The starting design is an antibody Fv that sits across a helix and the following loop of a DUF2007 domain-containing protein from Bacteroidota, with its heavy chain also reaching the target's strands. All structures and outcomes described here are computed predictions, and none comes from an experiment.

Target: MAADELIHIYSGSFLNAQFVANVLDENNIKCMVKDDYQNSIIAGWVSPGSENSVRVFVAKKDVEAAKEVIKNARD

Starting design: VH: EVQLVQSGAEVKKPGSSVKVSCKASGYTDNDYYSHWVRQAPGQSLEWIGYIDALSGKTDYNQKFKNRATLTVDNPTNTAYMELSSLRSEDTAFYYCVNVYGAHNYWGQGTLVTVSS VL: DIQLTQSPSTLSASVGDRVTITCRASESVIDRGYNLLTWFQQKPGKAPKLLMYAATNLYSGVPSRFSGSGSGTEFTLTISSLQPDDFATYYCQQSRGNPISFGQGTKVEVK

In silico complex, binder last:
Amino acid sequence: MAADELIHIYSGSFLNAQFVANVLDENNIKCMVKDDYQNSIIAGWVSPGSENSVRVFVAKKDVEAAKEVIKNARD
Amino acid sequence: EVQLVQSGAEVKKPGSSVKVSCKASGYTDNDYYSHWVRQAPGQSLEWIGYIDALSGKTDYNQKFKNRATLTVDNPTNTAYMELSSLRSEDTAFYYCVNVYGAHNYWGQGTLVTVSS
Amino acid sequence: DIQLTQSPSTLSASVGDRVTITCRASESVIDRGYNLLTWFQQKPGKAPKLLMYAATNLYSGVPSRFSGSGSGTEFTLTISSLQPDDFATYYCQQSRGNPISFGQGTKVEVK
């Protein structure tokens, strides 16, 4: 079976992205977190705007649920 | 296997434009950064700018801000660099350099020759 | 703009020699505790290859005879025992500031 496509749903600071990941986990939504700043250092080409360089992805089937969960948690 | 293939060499007249493509294969998503650099024969490297393929964000070396345009075509994982108002000092090898995960990948280079 | 100055511009050496190349930045390349200083190797007719990232770390697959040192504005690339494959031009690069910039290169050639 093919793996689910991962869709970007959030970018932010390390702390804000971690908060988002924790909220998704509390709602049983699996996510993946990428730190583009750390990766770019290893690759030798750092991109401007690294302050908000942590990205959160979910499976395509979970996108709408994830967005709703994040919205509600920020209220 | 990740591979970057650039479009072929170009011969251009002063005042015209050139658009160089950089197609990535072996990617499973569009979460990459594409940097563009050039190297005139016998010279060092010069950074033109980058594009964040996921967000569409760009940033340019001020030297090129009014002449260079970086774009991506997400369905094909192809990045483009367009340089307008060409002059003889724009003669160089143009490279795309993708940051994908913690890896850097280089295209093979595209020679652009500007002569009358 | 952050300017990088390499020395020497050209270096003649024999196989087995210890080779040292320096790179000086016009201002600090530190961002959040990391030296955003990268070393590349380039051979004629080929794209550059990444050797070192963050000043002191070997990139994957690079031989251990290469090492990097320095912080802030002063950096050194060392080849402990030069091999035939190491005759090339070496560039330092910084990603701390826009524009990303390169040193003028150091050509290591056969004595």
């Amino acid at each position: 079976m093919a793996a689910d496509e991962l869709i970007h749903i959030y970018s932010g600071s390390f702390l804000n992205a971690q908060f988002v990941a924790n909220v998704l986990d509390e709602n049983n939504i699996k996510c993946m977190v990428k730190d583009d700043y750390q990766n770019s250092i290893i690759a030798g080409w750092v991109s401007p705007g690294s302050e908000n360089s942590v990205r959160v992805f979910v499976a395509k089937k979970d996108v709408e649920a994830a967005k709703e969960v994040i919205k509600n948690a920020r209220d | 296997e990740v591979q970057l293939v650039q479009s072929g060499a170009e011969v251009k007249k002063p005042g015209s434009s050139v658009k160089v493509s950089c197609k990535a294969s072996g990617y499973t998503d569009n979460d990459y950064y594409s940097h563009w650099v050039r190297q005139a024969p016998g010279q060092s490297l010069e950074w033109i700018g980058y594009i964040d393929a996921l967000s569409g964000k760009t940033d340019y070396n001020q030297k090129f801000k009014n002449r260079a345009t970086l774009t991506v075509d997400n369905p094909t994982n192809t990045a483009y660099m367009e340089l307008s108002s060409l002059r003889s000092e724009d003669t160089a090898f143009y490279y795309c350099v993708n940051v994908y995960g913690a890896h850097n990948y280089w295209g093979q280079g595209t020679l652009v020759t500007v002569s009358s | 703009d952050i300017q990088l100055t390499q020395s020497p511009s050209t270096l003649s050496a024999s196989v087995g020699d210890r080779v040292t190349i320096t790179c000086r930045a016009s201002e600090s390349v530190i961002d959040r505790g990391y030296n955003l200083l990268t070393w590349f190797q380039q051979k004629p007719g080929k794209a550059p290859k990444l050797l070192m990232y963050a000043a002191t770390n070997l990139y994957s697959g690079v031989p251990s005879r290469f090492s990097g040192s320095g912080s802030g504005t002063e950096f050194t690339l060392t080849i402990s025992s030069l091999q035939p494959d190491d005759f090339a031009t070496y560039y330092c690069q910084q990603s701390r500031g826009n524009p990303i910039s390169f040193g003028q290169g150091t050509k290591v050639e056969v004595k």

Numbering runs sequentially along each chain. Target W45 lies between the antibody domains, among residues including heavy-chain H35, V37, V97 and W106 and light-chain F40 and F102. The light chain also covers target Y37, I41 and V46, while heavy-chain aspartates pair with target K34 and R55.

Trial 1 combines heavy-chain Y33F and S55E. Y33 hydrogen-bonds to target D36, and S55 only grazes target R55. The swaps make predicted binding stronger, and both are carried forward. F33 still rests against target D36, while E55 touches target H8, hydrogen-bonds to S11 and forms a salt bridge with R55. The added charge pair plausibly helps, although this trial cannot divide the credit.

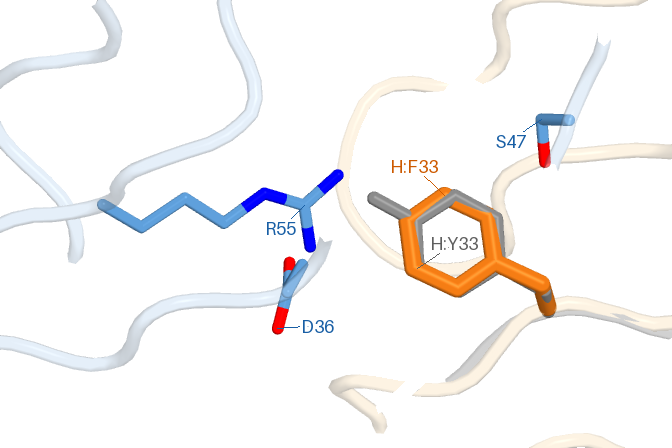
Heavy-chain Y33F near target D36, S47 and R55, with the old side chain gray, the new one orange and target residues blue. The close-ups each come from a single predicted structure, whose polar contacts are dashed; a bond that most other predictions lack is treated as absent in the text.

Trial 2 pairs heavy-chain L54Y with light-chain S95L. L54 lies against target H8, R55 and F57, and S95 hydrogen-bonds to the target V46 backbone. The pair is predicted to be affinity-reducing and is dropped. Y54 bonds to the target H8 backbone but leaves R55, which also loses its salt bridge with heavy-chain D52. L95 touches target G44, W45 and V46 without serine's bond. Extra bulk may be displacing useful polar contacts.

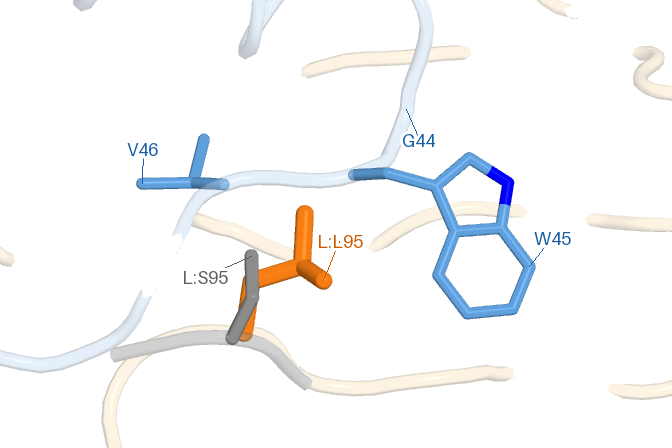
Light-chain S95L beside target G44, W45 and V46.

Trial 3 introduces heavy-chain N104D and light-chain G97S. N104 contacts target A43, and G97 brushes target P48. Per the model, the swaps probably leave recognition of the target intact, and neither is adopted. D104 contacts target W45 instead, while S97 remains peripheral, which may explain the small effect.

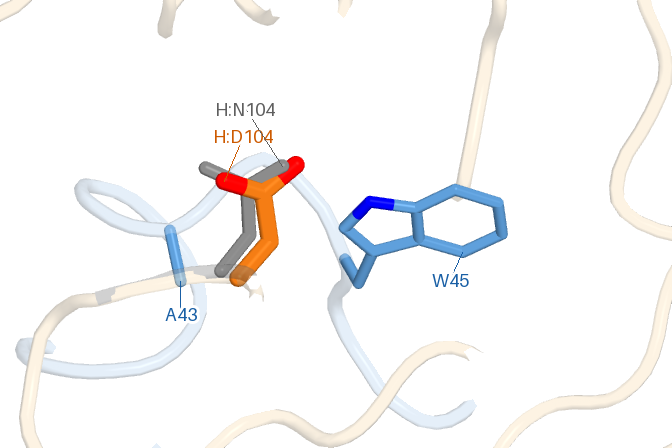
Heavy-chain N104D with target A43 and W45.

Trial 4 tests heavy-chain L54E and light-chain N98F. L54 covers target H8, R55 and F57, and N98 touches target P48. For this variant, the computed strength of binding shrinks, so it is set aside. F98 keeps the proline contact, but E54 finds no lasting partner. Losing leucine's nonpolar packing is a likely cause.

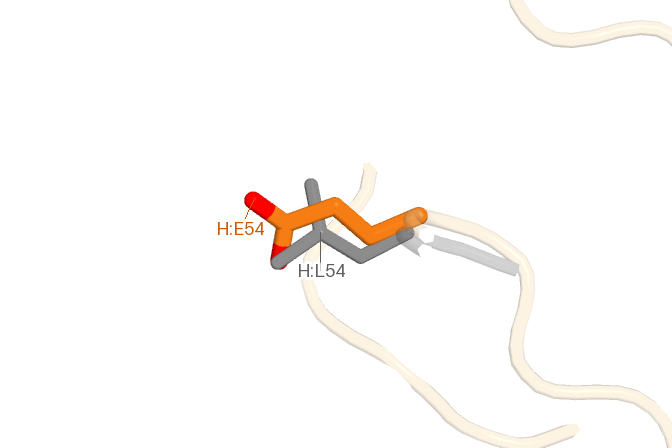
Heavy-chain L54E, with the old binder laid onto the new pose and no target residue close enough to draw.

Trial 5 changes only light-chain T38, which hydrogen-bonds to the target G44 backbone, to phenylalanine. When it comes to T38F, modelled binding stays about where it was, and threonine is retained. The ring lies against target I41 and G44, so new packing may offset the lost bond.

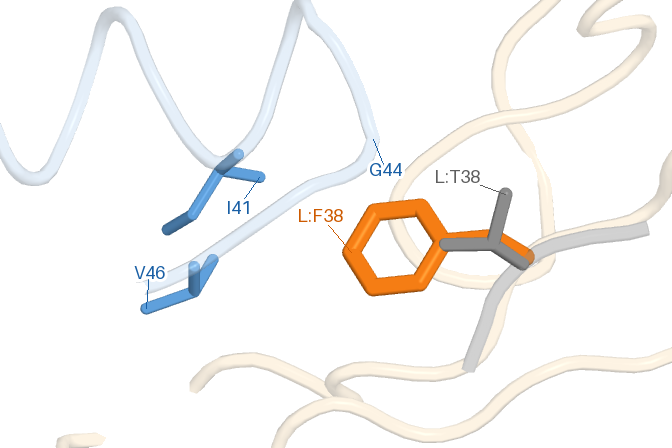
Light-chain T38F among target I41, G44 and V46.

Trial 6 repeats heavy-chain N104D, now with light-chain T56S. N104 touches target A43, whereas T56 has no consistent contact. The swaps make predicted binding little different and are not kept. D104 again meets target W45 and S56 stays unengaged, suggesting that both are merely tolerated.

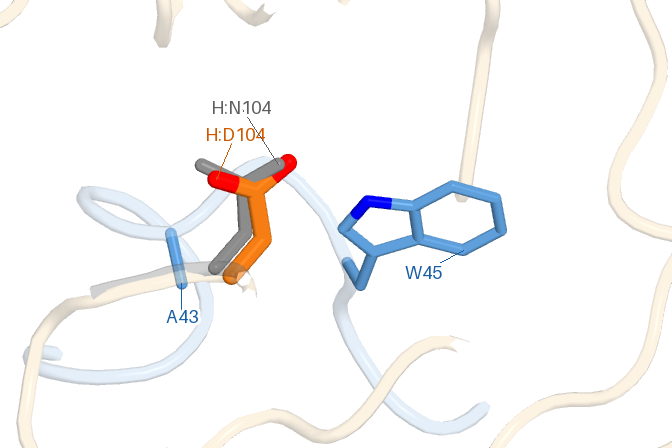
Heavy-chain N104D beside target A43 and W45.

Trial 7 combines heavy-chain N104S with light-chain D31Q. N104 rests against target A43, and light-chain D31 bonds to target Y37 through both backbone and side chain. The pair is predicted to be affinity-enhancing and joins the best design so far. S104 hydrogen-bonds to the target A43 backbone, and Q31 keeps the side-chain bond to Y37. Heavy-chain H35 and Y50 gain bonds to target S47 and the P48 backbone, respectively, so the target loop may be better seated.

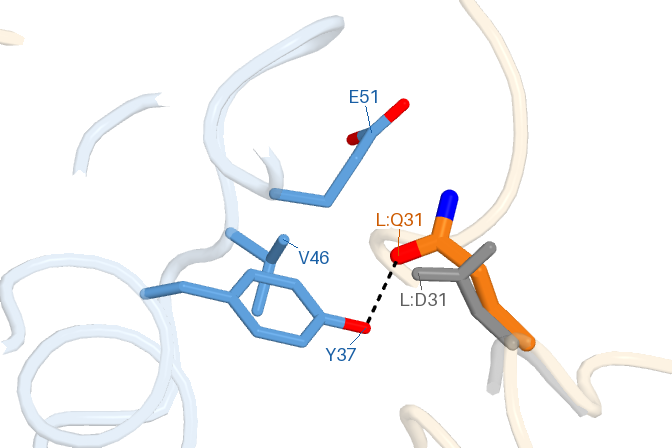
Light-chain D31Q with target Y37, V46 and E51.

Trial 8 applies two reversions, heavy-chain F33Y and light-chain Q31D. F33 touches target D36, and Q31 bonds to target Y37. Per the model, the pair probably impairs recognition, and it is discarded. Y33 hydrogen-bonds to target D36 and R55, and D31 regains its backbone bond. However, heavy-chain H35 parts from target S47 and heavy-chain D29 from target K34, losses that may outweigh the local gains.

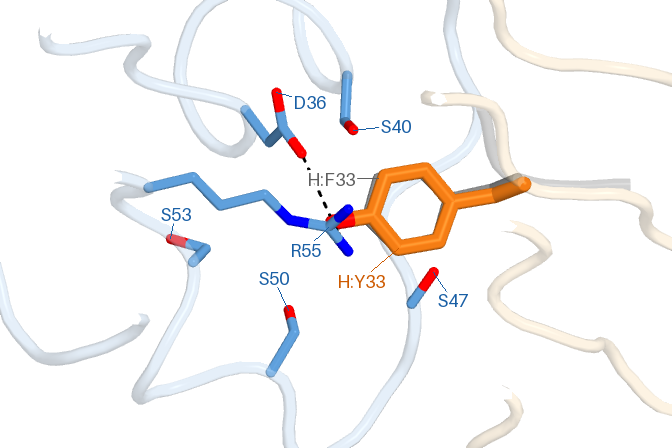
Heavy-chain F33Y amid target residues including D36, S47 and R55.

Trial 9 makes heavy-chain Y50K and L54F. Y50 lies along target S47 and P48, bonding to the latter's backbone, while L54 contacts target H8, R55 and F57. For this variant, predicted binding strength shrinks sharply, and neither swap survives. K50 scarcely reaches the loop, and F54 retains only target H8. Packing thus erodes at two separate patches, which could account for the large decline.

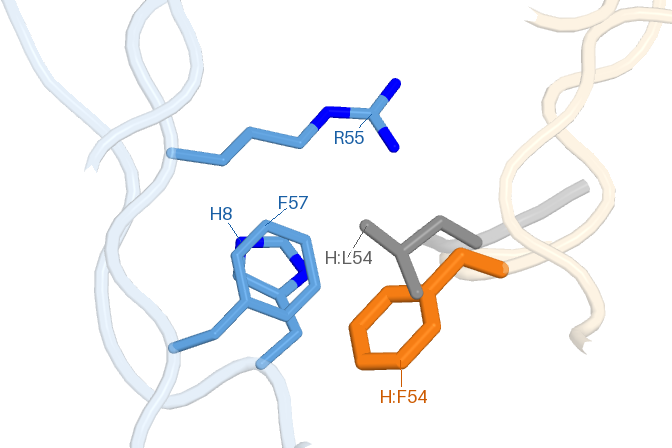
Heavy-chain L54F near target H8, R55 and F57.

Trial 10 pairs heavy-chain L54D with light-chain Y53W. L54 occupies the same strand patch, and Y53 touches target I42. With these swaps, modelled binding gets much worse, and both are dropped. D54 hydrogen-bonds to target H8 and forms a salt bridge with R55, while W53 spans target I41 and I42. These contacts do not explain the decline. Stripping water from the aspartate may be costly, and heavy-chain D29 also loses its salt bridge.

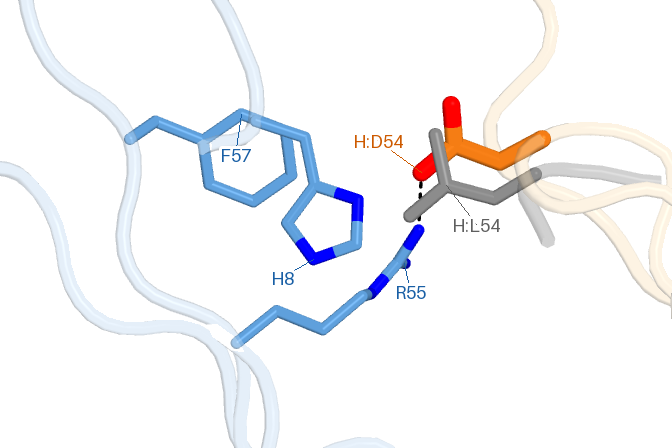
Heavy-chain L54D near target H8, R55 and F57.

Trial 11 isolates heavy-chain F33Y, whose original ring rests against target D36. The swap makes predicted binding weaker, so phenylalanine stays. Y33 again bonds to target D36 and R55, while heavy-chain V99 loses touch with target A43. The hydroxyl is the only chemical difference, and its bonds perhaps fail to repay the cost of burying it.

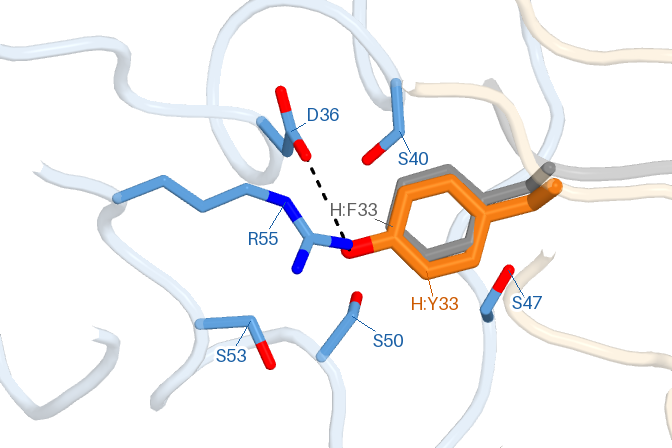
Heavy-chain F33Y with target D36, R55 and nearby serines.

Trial 12 tests heavy-chain D29Y and light-chain Y53F. D29 forms a salt bridge with target K34, and Y53 contacts target I42. The pair is predicted to be strongly affinity-reducing and is rejected. F53 preserves its contact, but Y29 moves to target L6, and heavy-chain D31 loses its salt bridge with target R55. Weakened charge pairing is the likelier explanation.

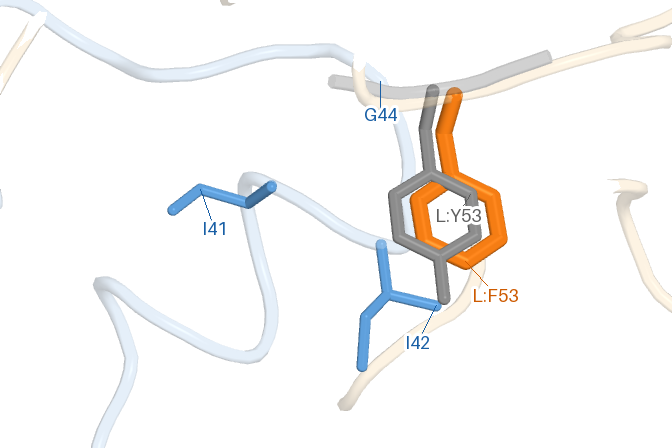
Light-chain Y53F beside target I41, I42 and G44.

Trial 13 introduces heavy-chain D52E and H103R. D52 pairs with target R55, and H103 skims target A43. Per the model, the swaps probably impair recognition severely, and neither is kept. R103 stays marginal, E52 hardly reaches target R55, and heavy-chain D29 separates from target K34. The longer acid may keep the charge while spoiling the geometry.

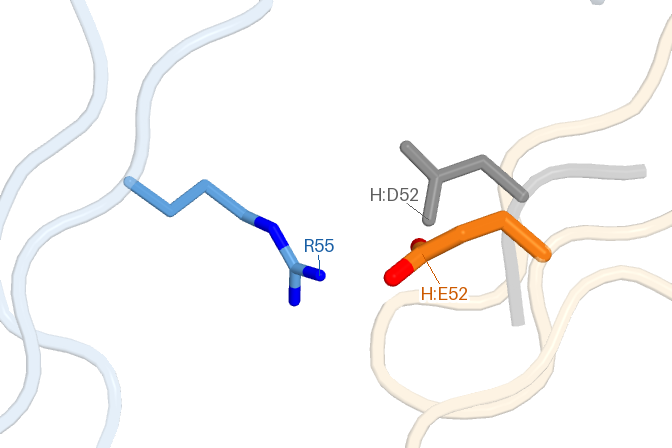
Heavy-chain D52E and target R55.

Trial 14 makes heavy-chain D29G and S104T. D29 pairs with target K34, and S104 bonds to the target A43 backbone. For this variant, the expected strength of binding shrinks, leaving the best design so far unchanged. G29 has no stable contact, and T104 touches target A43 and W45 without the hydrogen bond. Either missing polar interaction could be responsible.

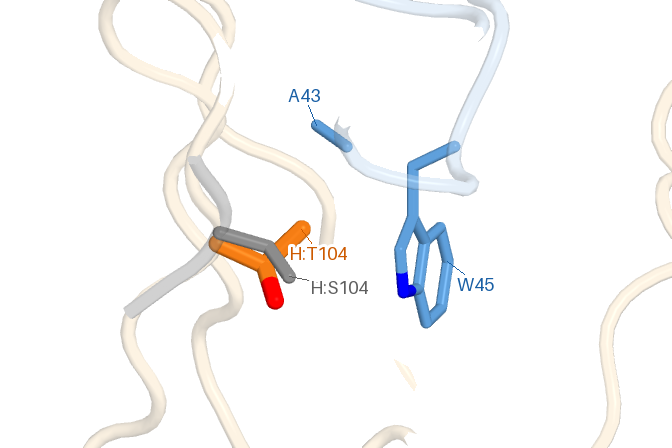
Heavy-chain S104T with target A43 and W45.

Trial 15 tests light-chain Q93H alone. Q93 hydrogen-bonds to the target G44 backbone. With Q93H, predicted binding gets better, and the swap is carried forward. H93 gives up that bond and lies against target W45, which also gains a hydrogen bond with heavy-chain H35. The histidine ring probably improves the fit of the tryptophan's pocket.

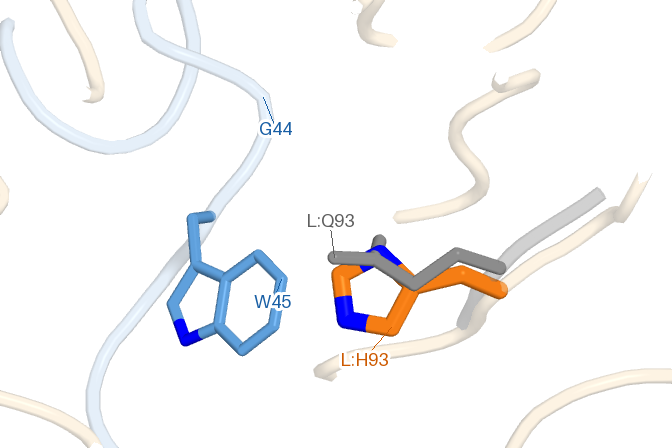
Light-chain Q93H beside target G44 and W45.

Trial 16 applies heavy-chain F33Y and light-chain Q31D to this new background. F33 now touches target D36, S47 and S50, and Q31 both contacts and bonds to target Y37. The swaps make predicted binding much weaker and are discarded. Y33 bonds to target D36 and R55 but leaves the serines, D31 bonds to target Y37, and heavy-chain H35 loses its bond with target W45. Disturbing that pocket may explain why the penalty exceeds that in trial 8.

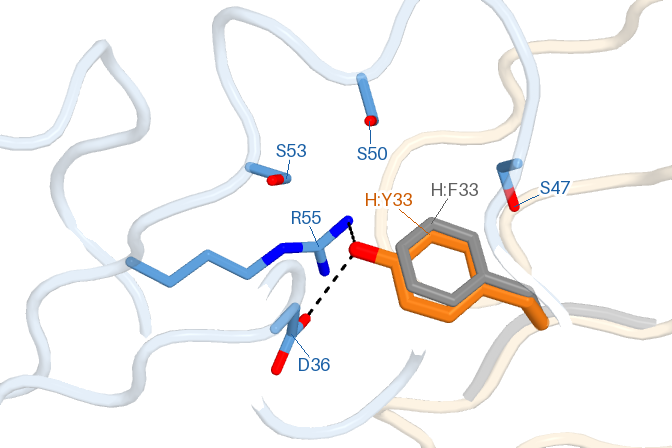
Heavy-chain F33Y among target D36, S47, S50, S53 and R55.

The best design overall comes from trial 15 and is predicted to bind far better than the start, with a confidently modelled interface. It carries heavy-chain Y33F, S55E and N104S and light-chain D31Q and Q93H.

Final design: VH: EVQLVQSGAEVKKPGSSVKVSCKASGYTDNDYFSHWVRQAPGQSLEWIGYIDALEGKTDYNQKFKNRATLTVDNPTNTAYMELSSLRSEDTAFYYCVNVYGAHSYWGQGTLVTVSS VL: DIQLTQSPSTLSASVGDRVTITCRASESVIQRGYNLLTWFQQKPGKAPKLLMYAATNLYSGVPSRFSGSGSGTEFTLTISSLQPDDFATYYCHQSRGNPISFGQGTKVEVK

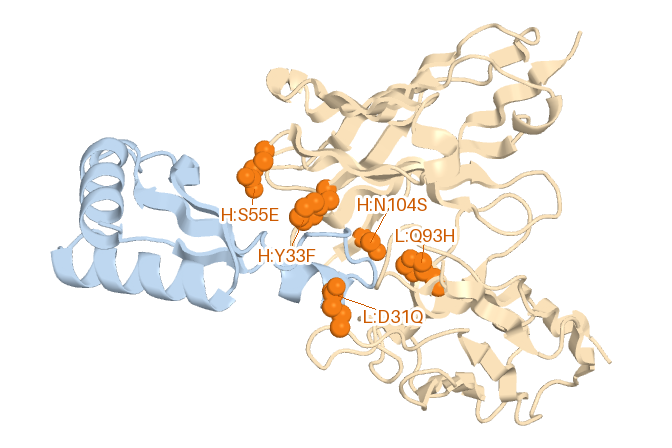
The final complex, with the target pale blue, the binder pale orange and side chains that differ from the start as orange spheres.

The predictions favor a binder that encloses target W45 in a largely nonpolar pocket, with histidines at light-chain 93 and heavy-chain 35, and that places phenylalanine rather than tyrosine at heavy-chain 33. Single swaps support the choices at 93 and 33, while the remaining preferences are inferred from paired swaps and contacts. Along the backbone flanking target W45, the favored partners are small hydrogen-bonding serines at heavy-chain 104 and light-chain 95, plus tyrosine at heavy-chain 50. Light-chain Q31 serves target Y37.

On the target's strands, the predictions favor leucine at heavy-chain 54, with heavy-chain D31, D52 and E55 facing the basic patch of target K34 and R55. Heavy-chain D29 also seems worth keeping, although its salt bridge does not feature in the final interface. They argue against charged or aromatic replacements for that leucine, against lengthening heavy-chain D52, and against adding hydrogen bonds at the expense of the surrounding fit.